# A nanobody against Activating signal cointegrator

The starting design is a 118-residue nanobody that meets its target, Activating signal cointegrator, with all three CDR loops and part of its framework. Every structure and binding effect described here is inferred by computation, not observed.

Target sequence: MTIHIVAIQPDYFQPVLKRERRAVLLNEGDYIKEDFLFIREFVFDDTGKNPPTATGACVAGVITDVYKTGTGDVLLSFDLLFVYSYVLINWGLTRGDLLKLSIYPDFLEELFTAHPHSPVFYAIAYRMIEEADL

Starting nanobody: QVQLQESGGGLVQPGGSLRLSCIASGRIGSDYIVGWFRQVPGKERTFVSGIAESNDQTYYVNSVKGRFTISRDRAKNTVYLQMNSLKPEDTAVYYCAALNVDTRYAYWGQGTQVTVSS

This is the structural model for those sequences.
């Protein structure tokens, strides 16, 4: 399994973060059903005053469907593994999310390899320790 | 400890083309965007175009879309900016940069002058 790291803008990202949207439309790429998806929220100012930057919010999923359009755009449908937002206090990882992560043991390894020192990696570790103490 | 070195600047007429190159002297991490900023004397540096290390996603400001193309050669650790249909407004010092998208820490090149003039 491979992890695909993608960036989308806030207006498209926010419903995904709220667990309302389970799909993302991308311009191109070679995606495979059952691969991992790591979606980061990026802000980009087309005027050039600010470069692209991450907000700290992200969503992880497993790709369930890949639909390629005639123009080369790709619509990915996915099952949600978790949501995370640095702005939201201790938010993102439910007990259900931790149970899902247990059946995808390669996800954290793939995330760490592709995106070392990710803040979300440490948030997951903290949440798992917290759940184990209960 | 990444060093960036630009090349390819010069003087061209309006409508002309230049290709900028940026060679990195070390490994750039996956949390970085590598690309180009430009600066006109007396003004702040502004972002022009970049390519994300993690997924090769490209970014362009509106003023250069359709005219500039960013690309990379991973074997040579080099990022290119192909600049077509150049306008006098594109005159600036162009800096290669590697910008950490999370911390906003950046490595900078020394700059290369691009002048578009009749």
């Amino acid at each position: 399994m491979t992890i695909h790291i993608v960036a989308i803008q806030p207006d498209y990202f926010q419903p995904v973060l709220k667990r309302e949207r389970r799909a993302v439309l991308l311009n191109e790429g070679d995606y495979i059903k059952e691969d991992f998806l790591f979606i980061r929220e990026f802000v980009f100012d087309d005027t050039g005053k600010n470069p692209p930057t991450a907000t700290g919010a992200c969503v992880a999923g497993v790709i369930t469907d890949v639909y390629k359009t005639g123009t080369g755009d790709v619509l990915l449908s996915f099952d949600l593994l978790f949501v995370y937002s640095y702005v939201l206090i201790n938010w993102g990882l439910t007990r259900g999310d931790l149970l899902k992560l247990s059946i995808y043991p390669d996800f954290l390894e793939e995330l760490f390899t592709a995106h070392p020192h990710s803040p979300v990696f440490y948030a997951i570790a903290y949440r798992m320790i917290e759940e184990a103490d209960l | 400890q990444v060093q960036l070195q630009e090349s390819g600047g010069g003087l061209v007429q309006p409508g002309g083309s230049l290709r900028l190159s940026c060679i990195a002297s070390g490994r750039i991490g996956s949390d970085y965007i590598v690309g180009w900023f430009r600066q006109v004397p007396g003004k702040e540096r502004t972002f022009v175009s970049g390519i994300a290390e993690s997924n090769d996603q490209t970014y362009y400001v509106n003023s250069v879309k359709g005219r500039f193309t960013i690309s990379r050669d991973r074997a040579k650790n080099t990022v290119y900016l192909q600049m077509n249909s150049l306008k006098p407004e594109d005159t600036a010092v162009y800096y290669c940069a590697a910008l950490n998208v999370d911390t906003r820490y950046a490595y900078w090149g020394q700059g290369t002058q691009v002048t578009v003039s009749s």

Both chains are numbered sequentially, without an antibody numbering scheme. Target residues are labelled as such, and all others belong to the binder.

The framework's Phe37, Phe47, Val61 and Asn62 cradle the target loop running from Phe44 to Pro52. CDR3 lies along target Arg40, Phe42 and Ala54, CDR1 reaches target His115, and CDR2 touches target Ile5. Each trial alters the best design so far, called the reference.

## CDR3 and CDR1

Trial 1 puts lysine in place of Leu99, a CDR3 residue resting against target Pro51. Predicted affinity falls sharply relative to the reference. No reliable pose emerges, perhaps because a proline ring offers nothing to offset a charge brought against it.

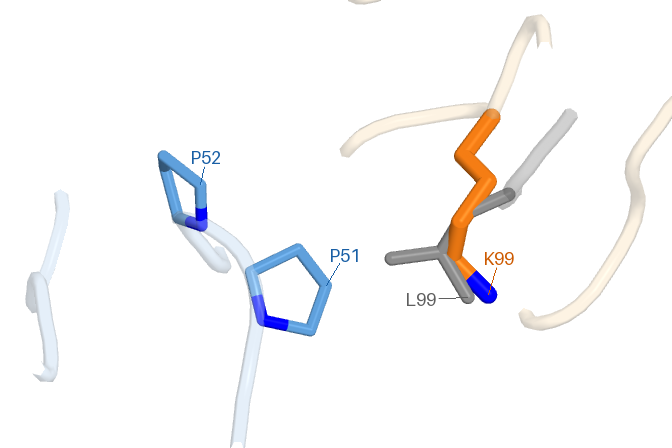
Lysine in place of Leu99 near target Pro51 and Pro52, with the old side chain gray, the new one orange and the target's residues blue. Only one of the repeated predictions is pictured each time, with dashes for its possible hydrogen bonds; only those that persist from model to model count as bonds in the text.

Trial 2 puts tyrosine in place of CDR1's Asp31, which lies against target His115 and hydrogen-bonds to it. For predicted binding, this is highly detrimental. The complex has no dependable arrangement, so it is only a guess that the large ring fits poorly where a small acid sat.

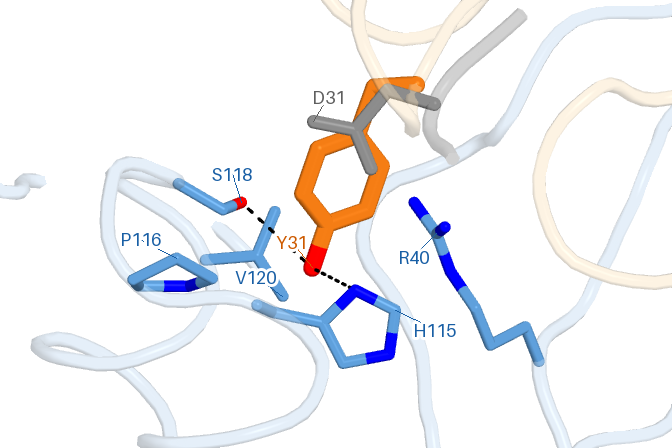
Tyrosine in place of Asp31, with target Arg40, His115 and Ser118.

In trial 3, the binder takes asparagine in place of Asp102, the CDR3 residue that forms a salt bridge with target Arg40. Its modelled grip tightens, and this variant becomes the reference.

Asn102 hydrogen-bonds to target Arg40 and nestles against both it and target Ala54. The pose also shifts. Arg27 gains a salt bridge with target Asp30, while Ser30 settles against target Val6 and makes a backbone hydrogen bond with target Ala7. Some contact with target His115, Gly48 and Pro51 is lost. The neutral amide may help by keeping a polar link to the arginine while letting CDR1 find a better seat.

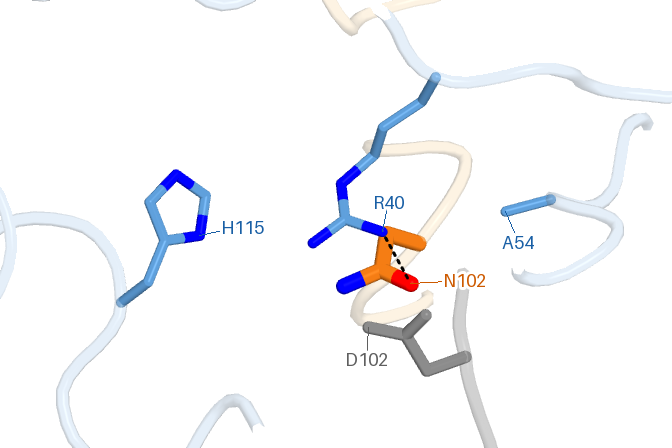
Asparagine in place of Asp102, with target Arg40, Ala54 and His115.

## CDR1 and the target's first strand

Trial 4 combines glycine in place of Ser30, now beside target Val6 and Ala7, with alanine in place of Val101, which touches target Phe42 and pairs backbones with target Ala54. In the prediction, the pair seems to hurt badly.

Ala101 keeps the valine's partners, but Gly30 makes no lasting contact and the Arg27 salt bridge disappears. That points toward CDR1, although the two effects cannot be separated.

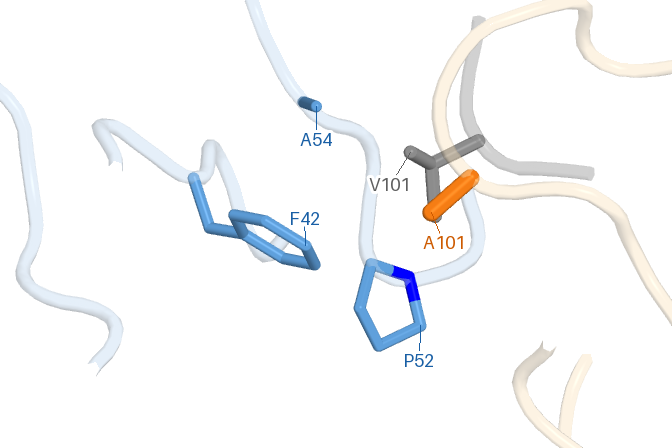
Alanine in place of Val101, with target Phe42, Pro52 and Ala54.

Trial 5 puts isoleucine in place of Ser30, on that same strand, and serine in place of CDR2's Asn55, which hydrogen-bonds to target Gln9. Following these changes, the complex is predicted to be less stable.

The pose moves, taking Ile30 over to target His115, while Ser55 only grazes target Ile5 and Val6. Asp31 gains a salt bridge with target Arg40 as Arg27 loses its own. Either change could be responsible.

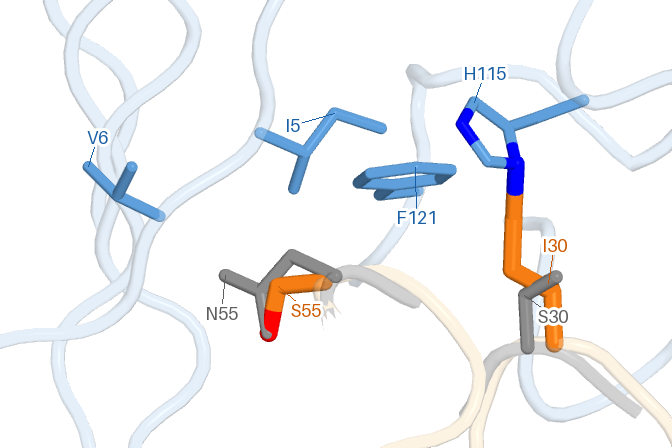
Isoleucine in place of Ser30 and serine in place of Asn55, with target Ile5, Val6 and His115.

Trial 6 changes the partner of target Val6 and Ala7 alone, with leucine in place of Ser30. Once this is done, the computed interaction is severely undermined. Leu30 also ends up at target His115 in a shifted pose, again without the Arg27 salt bridge. A bulky hydrophobic side chain probably cannot occupy the serine's seat.

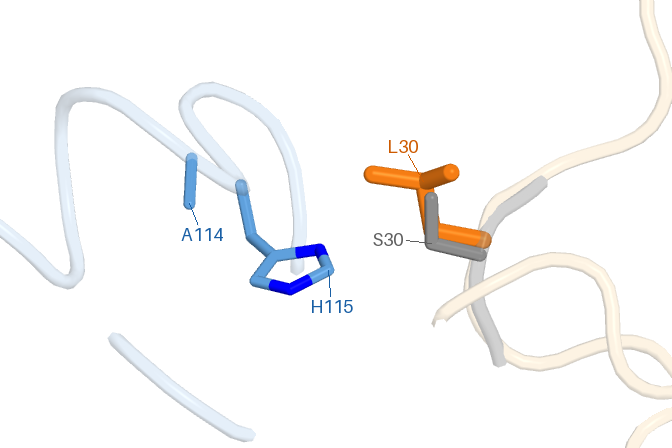
Leucine in place of Ser30, with target Ala114 and His115.

Trial 7 puts threonine in place of Ser30, keeping a hydroxyl at this strand contact and adding a methyl group. Predicted affinity falls. Thr30 holds no consistent contact with the target. Taken together, the variants suggest that the site suits serine's particular size and backbone preferences, and that a hydroxyl alone is not enough.

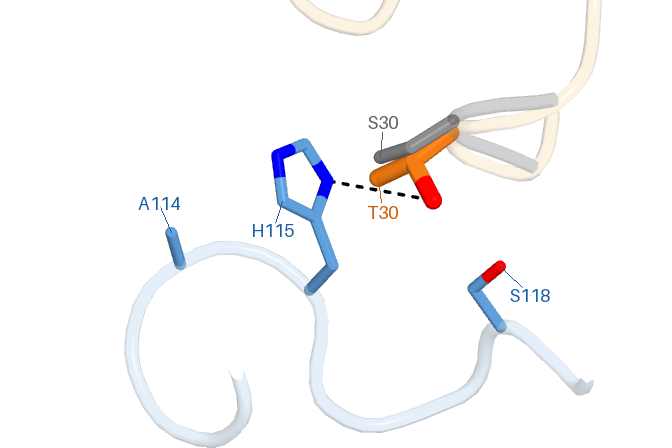
Threonine in place of Ser30, with target Ala114, His115 and Ser118.

## Around target Ile5, Asn27 and Arg40

Trial 8 brings alanine in place of Asp31, which now leans on target Ile5, and phenylalanine in place of Asn102, the partner of target Arg40 and Ala54. The combination is strongly detrimental to modelled binding.

Ala31 still touches target Ile5. Phe102 lies against target Arg40 but cannot hydrogen-bond to it, and Arg104 loses its hydrogen bond to target Thr53. Weaker polar anchoring of CDR3 is a plausible cause, though the alanine may contribute.

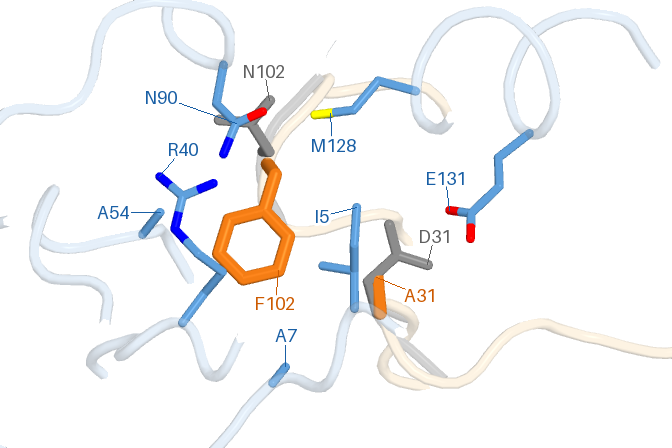
Phenylalanine in place of Asn102 and alanine in place of Asp31, with target Ile5, Arg40 and Ala54.

Trial 9 enlarges two CDR2 residues. Glutamine goes in place of Asn55, bonded to target Gln9, and tryptophan in place of Tyr59, which sits against target Phe42 and Phe44. The predicted grip loosens greatly.

Trp59 keeps both phenylalanines and adds target Ala7 and Pro52, while Gln55 trades the hydrogen bond for contact with target Ile5. Meanwhile Ser30 and Arg27 lose their partners. The added bulk may gain local contact at the cost of unseating CDR1.

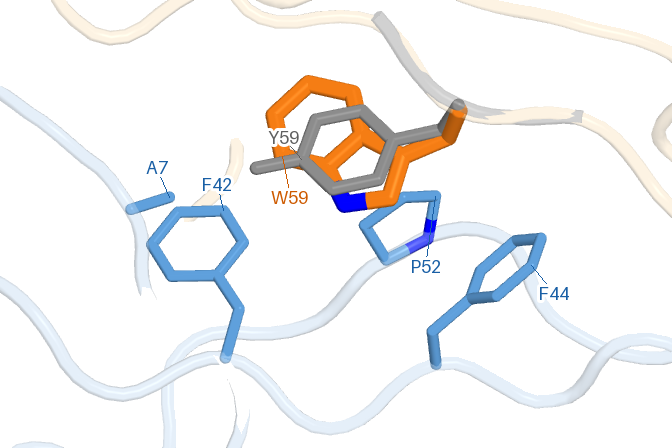
Tryptophan in place of Tyr59, with target Ala7, Phe42, Phe44 and Pro52.

Trial 10 puts proline in place of Asp31, next to target Ile5. The change seems to do serious harm to computed binding, and no trustworthy pose is found. Proline restricts the backbone and removes its amide hydrogen, which could distort the loop right beside Ser30.

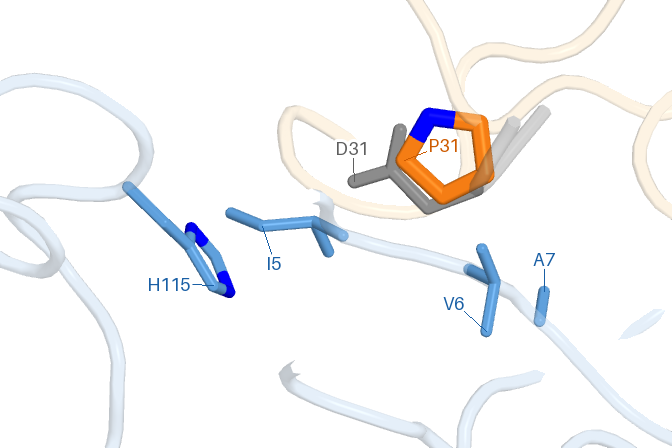
Proline in place of Asp31, with target Ile5, Val6, Ala7 and His115.

Trial 11 puts serine in place of Asp56, a CDR2 residue that touches and hydrogen-bonds to target Asn27. The resulting complex is expected to be less stable. Ser56 finds no regular partner, and the pose shifts so that Ser30 leaves the strand for target His115. The aspartate's bond may help hold the whole binder in register.

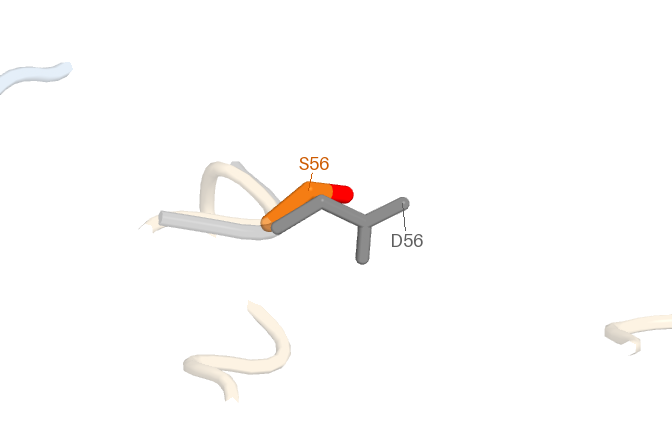
Serine in place of Asp56, with no target residue near enough to draw.

Trial 12 revisits tyrosine in place of Asp31, this time in the Asn102 reference, where the aspartate contacts target Ile5. The modelled interaction is badly undermined. Tyr31 keeps that contact and adds a hydrogen bond to target Glu131, so the contacts do not explain the loss.

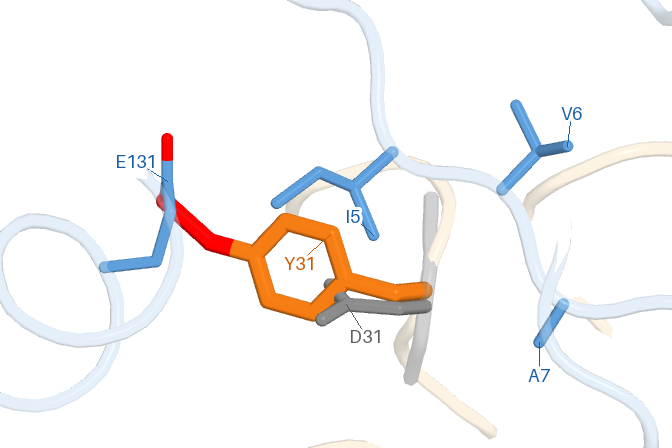
Tyrosine in place of Asp31, with target Ile5, Val6, Ala7 and Glu131.

Trial 13 pairs isoleucine in place of Asp56, the partner of target Asn27, with methionine in place of CDR3's Arg104, which touches target Pro51 and hydrogen-bonds to target Thr53. Predicted affinity drops steeply, and the binder has no credible placement. Both new side chains are poor substitutes for hydrogen-bonding groups, but their shares of the damage are unknown.

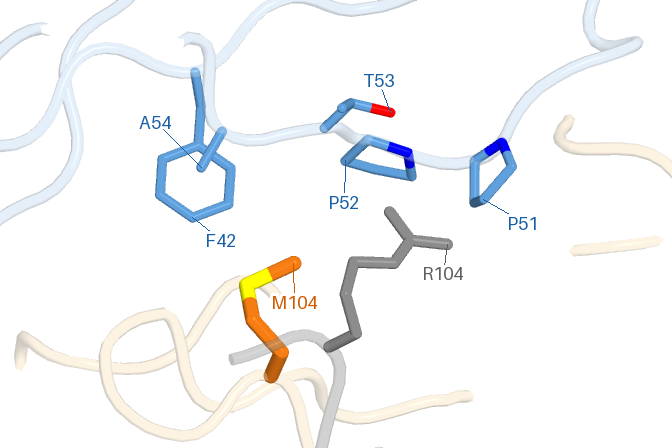
Methionine in place of Arg104, with target Pro51, Pro52 and Thr53.

Trial 14 puts proline in place of Arg27, the CDR1 residue salt-bridged to target Asp30. This is detrimental to computed binding. Pro27 stays out of steady contact, and the pose shifts, pulling Ser30 and Asp31 off the target's first strand. Either the missing charge or the stiffer backbone could account for it.

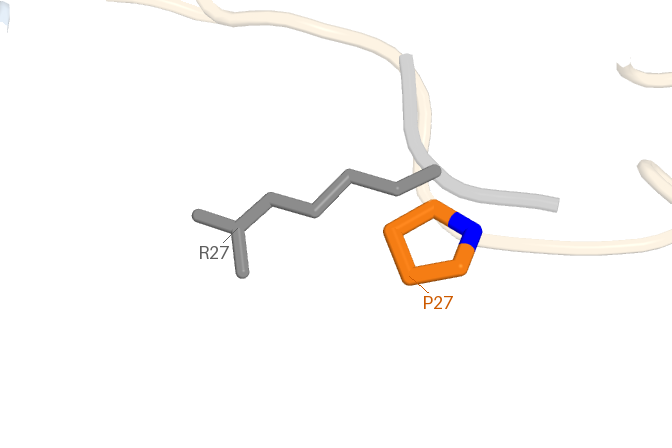
Proline in place of Arg27, with no target residue near enough to draw.

## CDR2 and the target's Phe44 loop

In trial 15, the binder receives proline in place of Thr58, a CDR2 residue with no persistent target contact. Its predicted grip tightens, and the proline joins Asn102 in the reference. Pro58 has no persistent contact either, so the contacts give no explanation. It may steady CDR2 in a shape that suits the target.

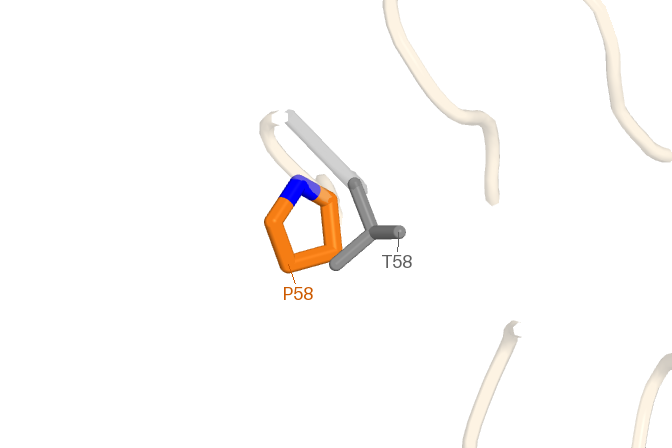
Proline in place of Thr58, with no target residue near enough to draw.

Trial 16 puts glutamate in place of Leu99, against target Pro51. The change seems to hurt predicted binding. Glu99 hardly reaches the proline, although Arg104 gains a hydrogen bond to the backbone of target Pro52. Since lysine also fared poorly, this spot probably prefers a nonpolar side chain to either charge.

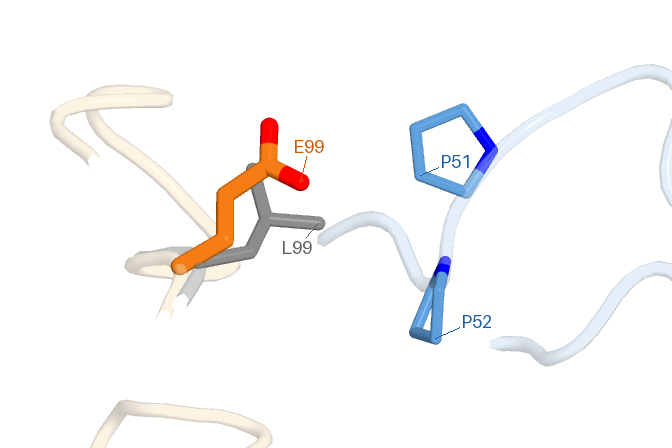
Glutamate in place of Leu99, with target Pro51 and Pro52.

Trial 17 puts alanine in place of Ser54, which hydrogen-bonds to the backbones of target Ala7 and Asn27, and serine in place of Tyr59, beside target Phe42 and Phe44. Following these changes, the modelled complex is more stable, and both enter the reference.

Ala54 retains the backbone bond to target Asn27 and tucks against target Val6. Ser59 still touches target Phe44 and hydrogen-bonds to target Gln9, which Asn55 releases. Leu99 leaves target Pro51, but Ala52 reaches target Phe42, and Thr46 and Phe47 meet target Gly48. Smaller side chains may let the surfaces sit closer, though neither change can be credited alone.

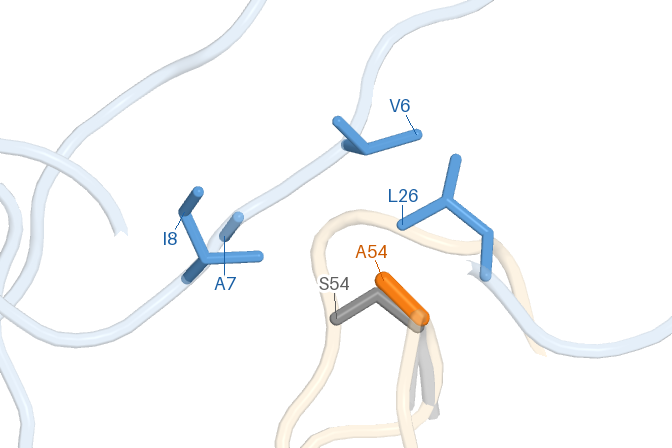
Alanine in place of Ser54, with target Val6, Ala7, Ile8 and Leu26.

Trial 18 puts glutamine in place of Asp56, still hydrogen-bonded to target Asn27. Once it is made, the predicted interaction is greatly weakened. Gln56 merely brushes target Asn27 and Asp73, and the backbone bonds from Glu53 and Ala54 to target Asn27 vanish, despite new contacts elsewhere. As with serine, the replacement apparently lacks the reach or charge that fits this site.

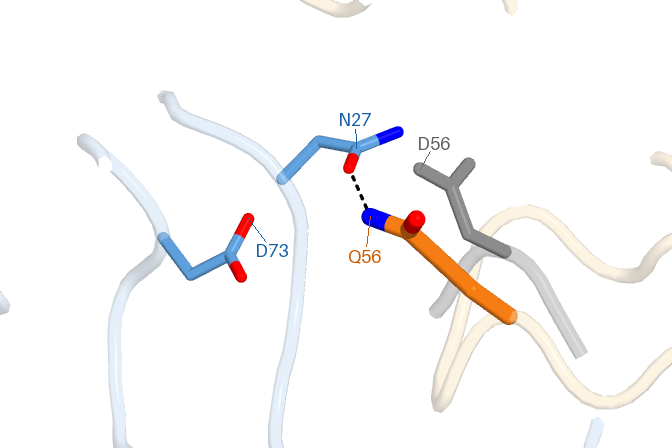
Glutamine in place of Asp56, with target Asn27 and Asp73.

## The assembled interface

The best design is the one from trial 17, carrying Ala54, Pro58, Ser59 and Asn102. It is predicted to bind far better than the start, with a confidently modelled interface.

Its sequence: QVQLQESGGGLVQPGGSLRLSCIASGRIGSDYIVGWFRQVPGKERTFVSGIAEANDQPSYVNSVKGRFTISRDRAKNTVYLQMNSLKPEDTAVYYCAALNVNTRYAYWGQGTQVTVSS

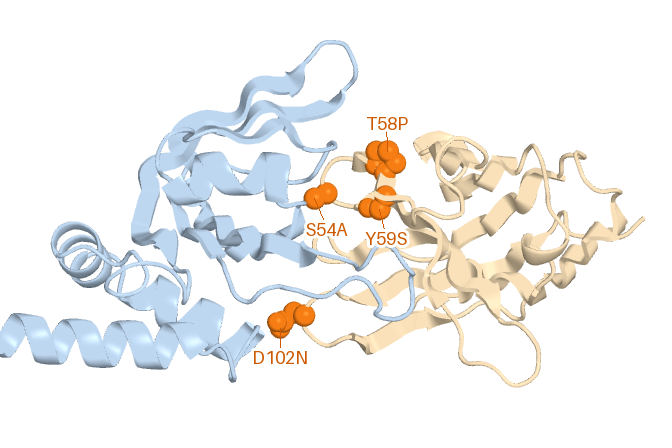
The whole final complex, with the target pale blue, the binder pale orange and the side chains that differ from the start as orange spheres.

## What this target wants

The predictions favor a compact CDR2 fitted around target Asn27 and Gln9. Asp56, framework Arg74 and the backbones of Glu53 and Ala54 all bond to target Asn27, while Ser59 and the backbone of Pro58 bond to target Gln9. Alanine at 54 and serine at 59 are supported only as a pair.

In CDR1, they favor serine at 30 against target Val6 and Ala7, with Asp31 and Arg27 retained. In CDR3, they favor a neutral amide at 102 facing target Arg40 and nonpolar Leu99 by the target's prolines. Val101 meets target Phe42 and Ala54, and Phe37, Phe47, Val61 and Asn62 hold the target's Phe44 loop, though none of these was varied alone.

The predictions disfavor charge at 99, larger side chains at 30, tyrosine at 31, proline at 27 or 31, and replacing Asp56. Extra contacts from a big aromatic ring are no guarantee of a gain, and several of the weaker designs share one feature: Ser30 has left the target's first strand.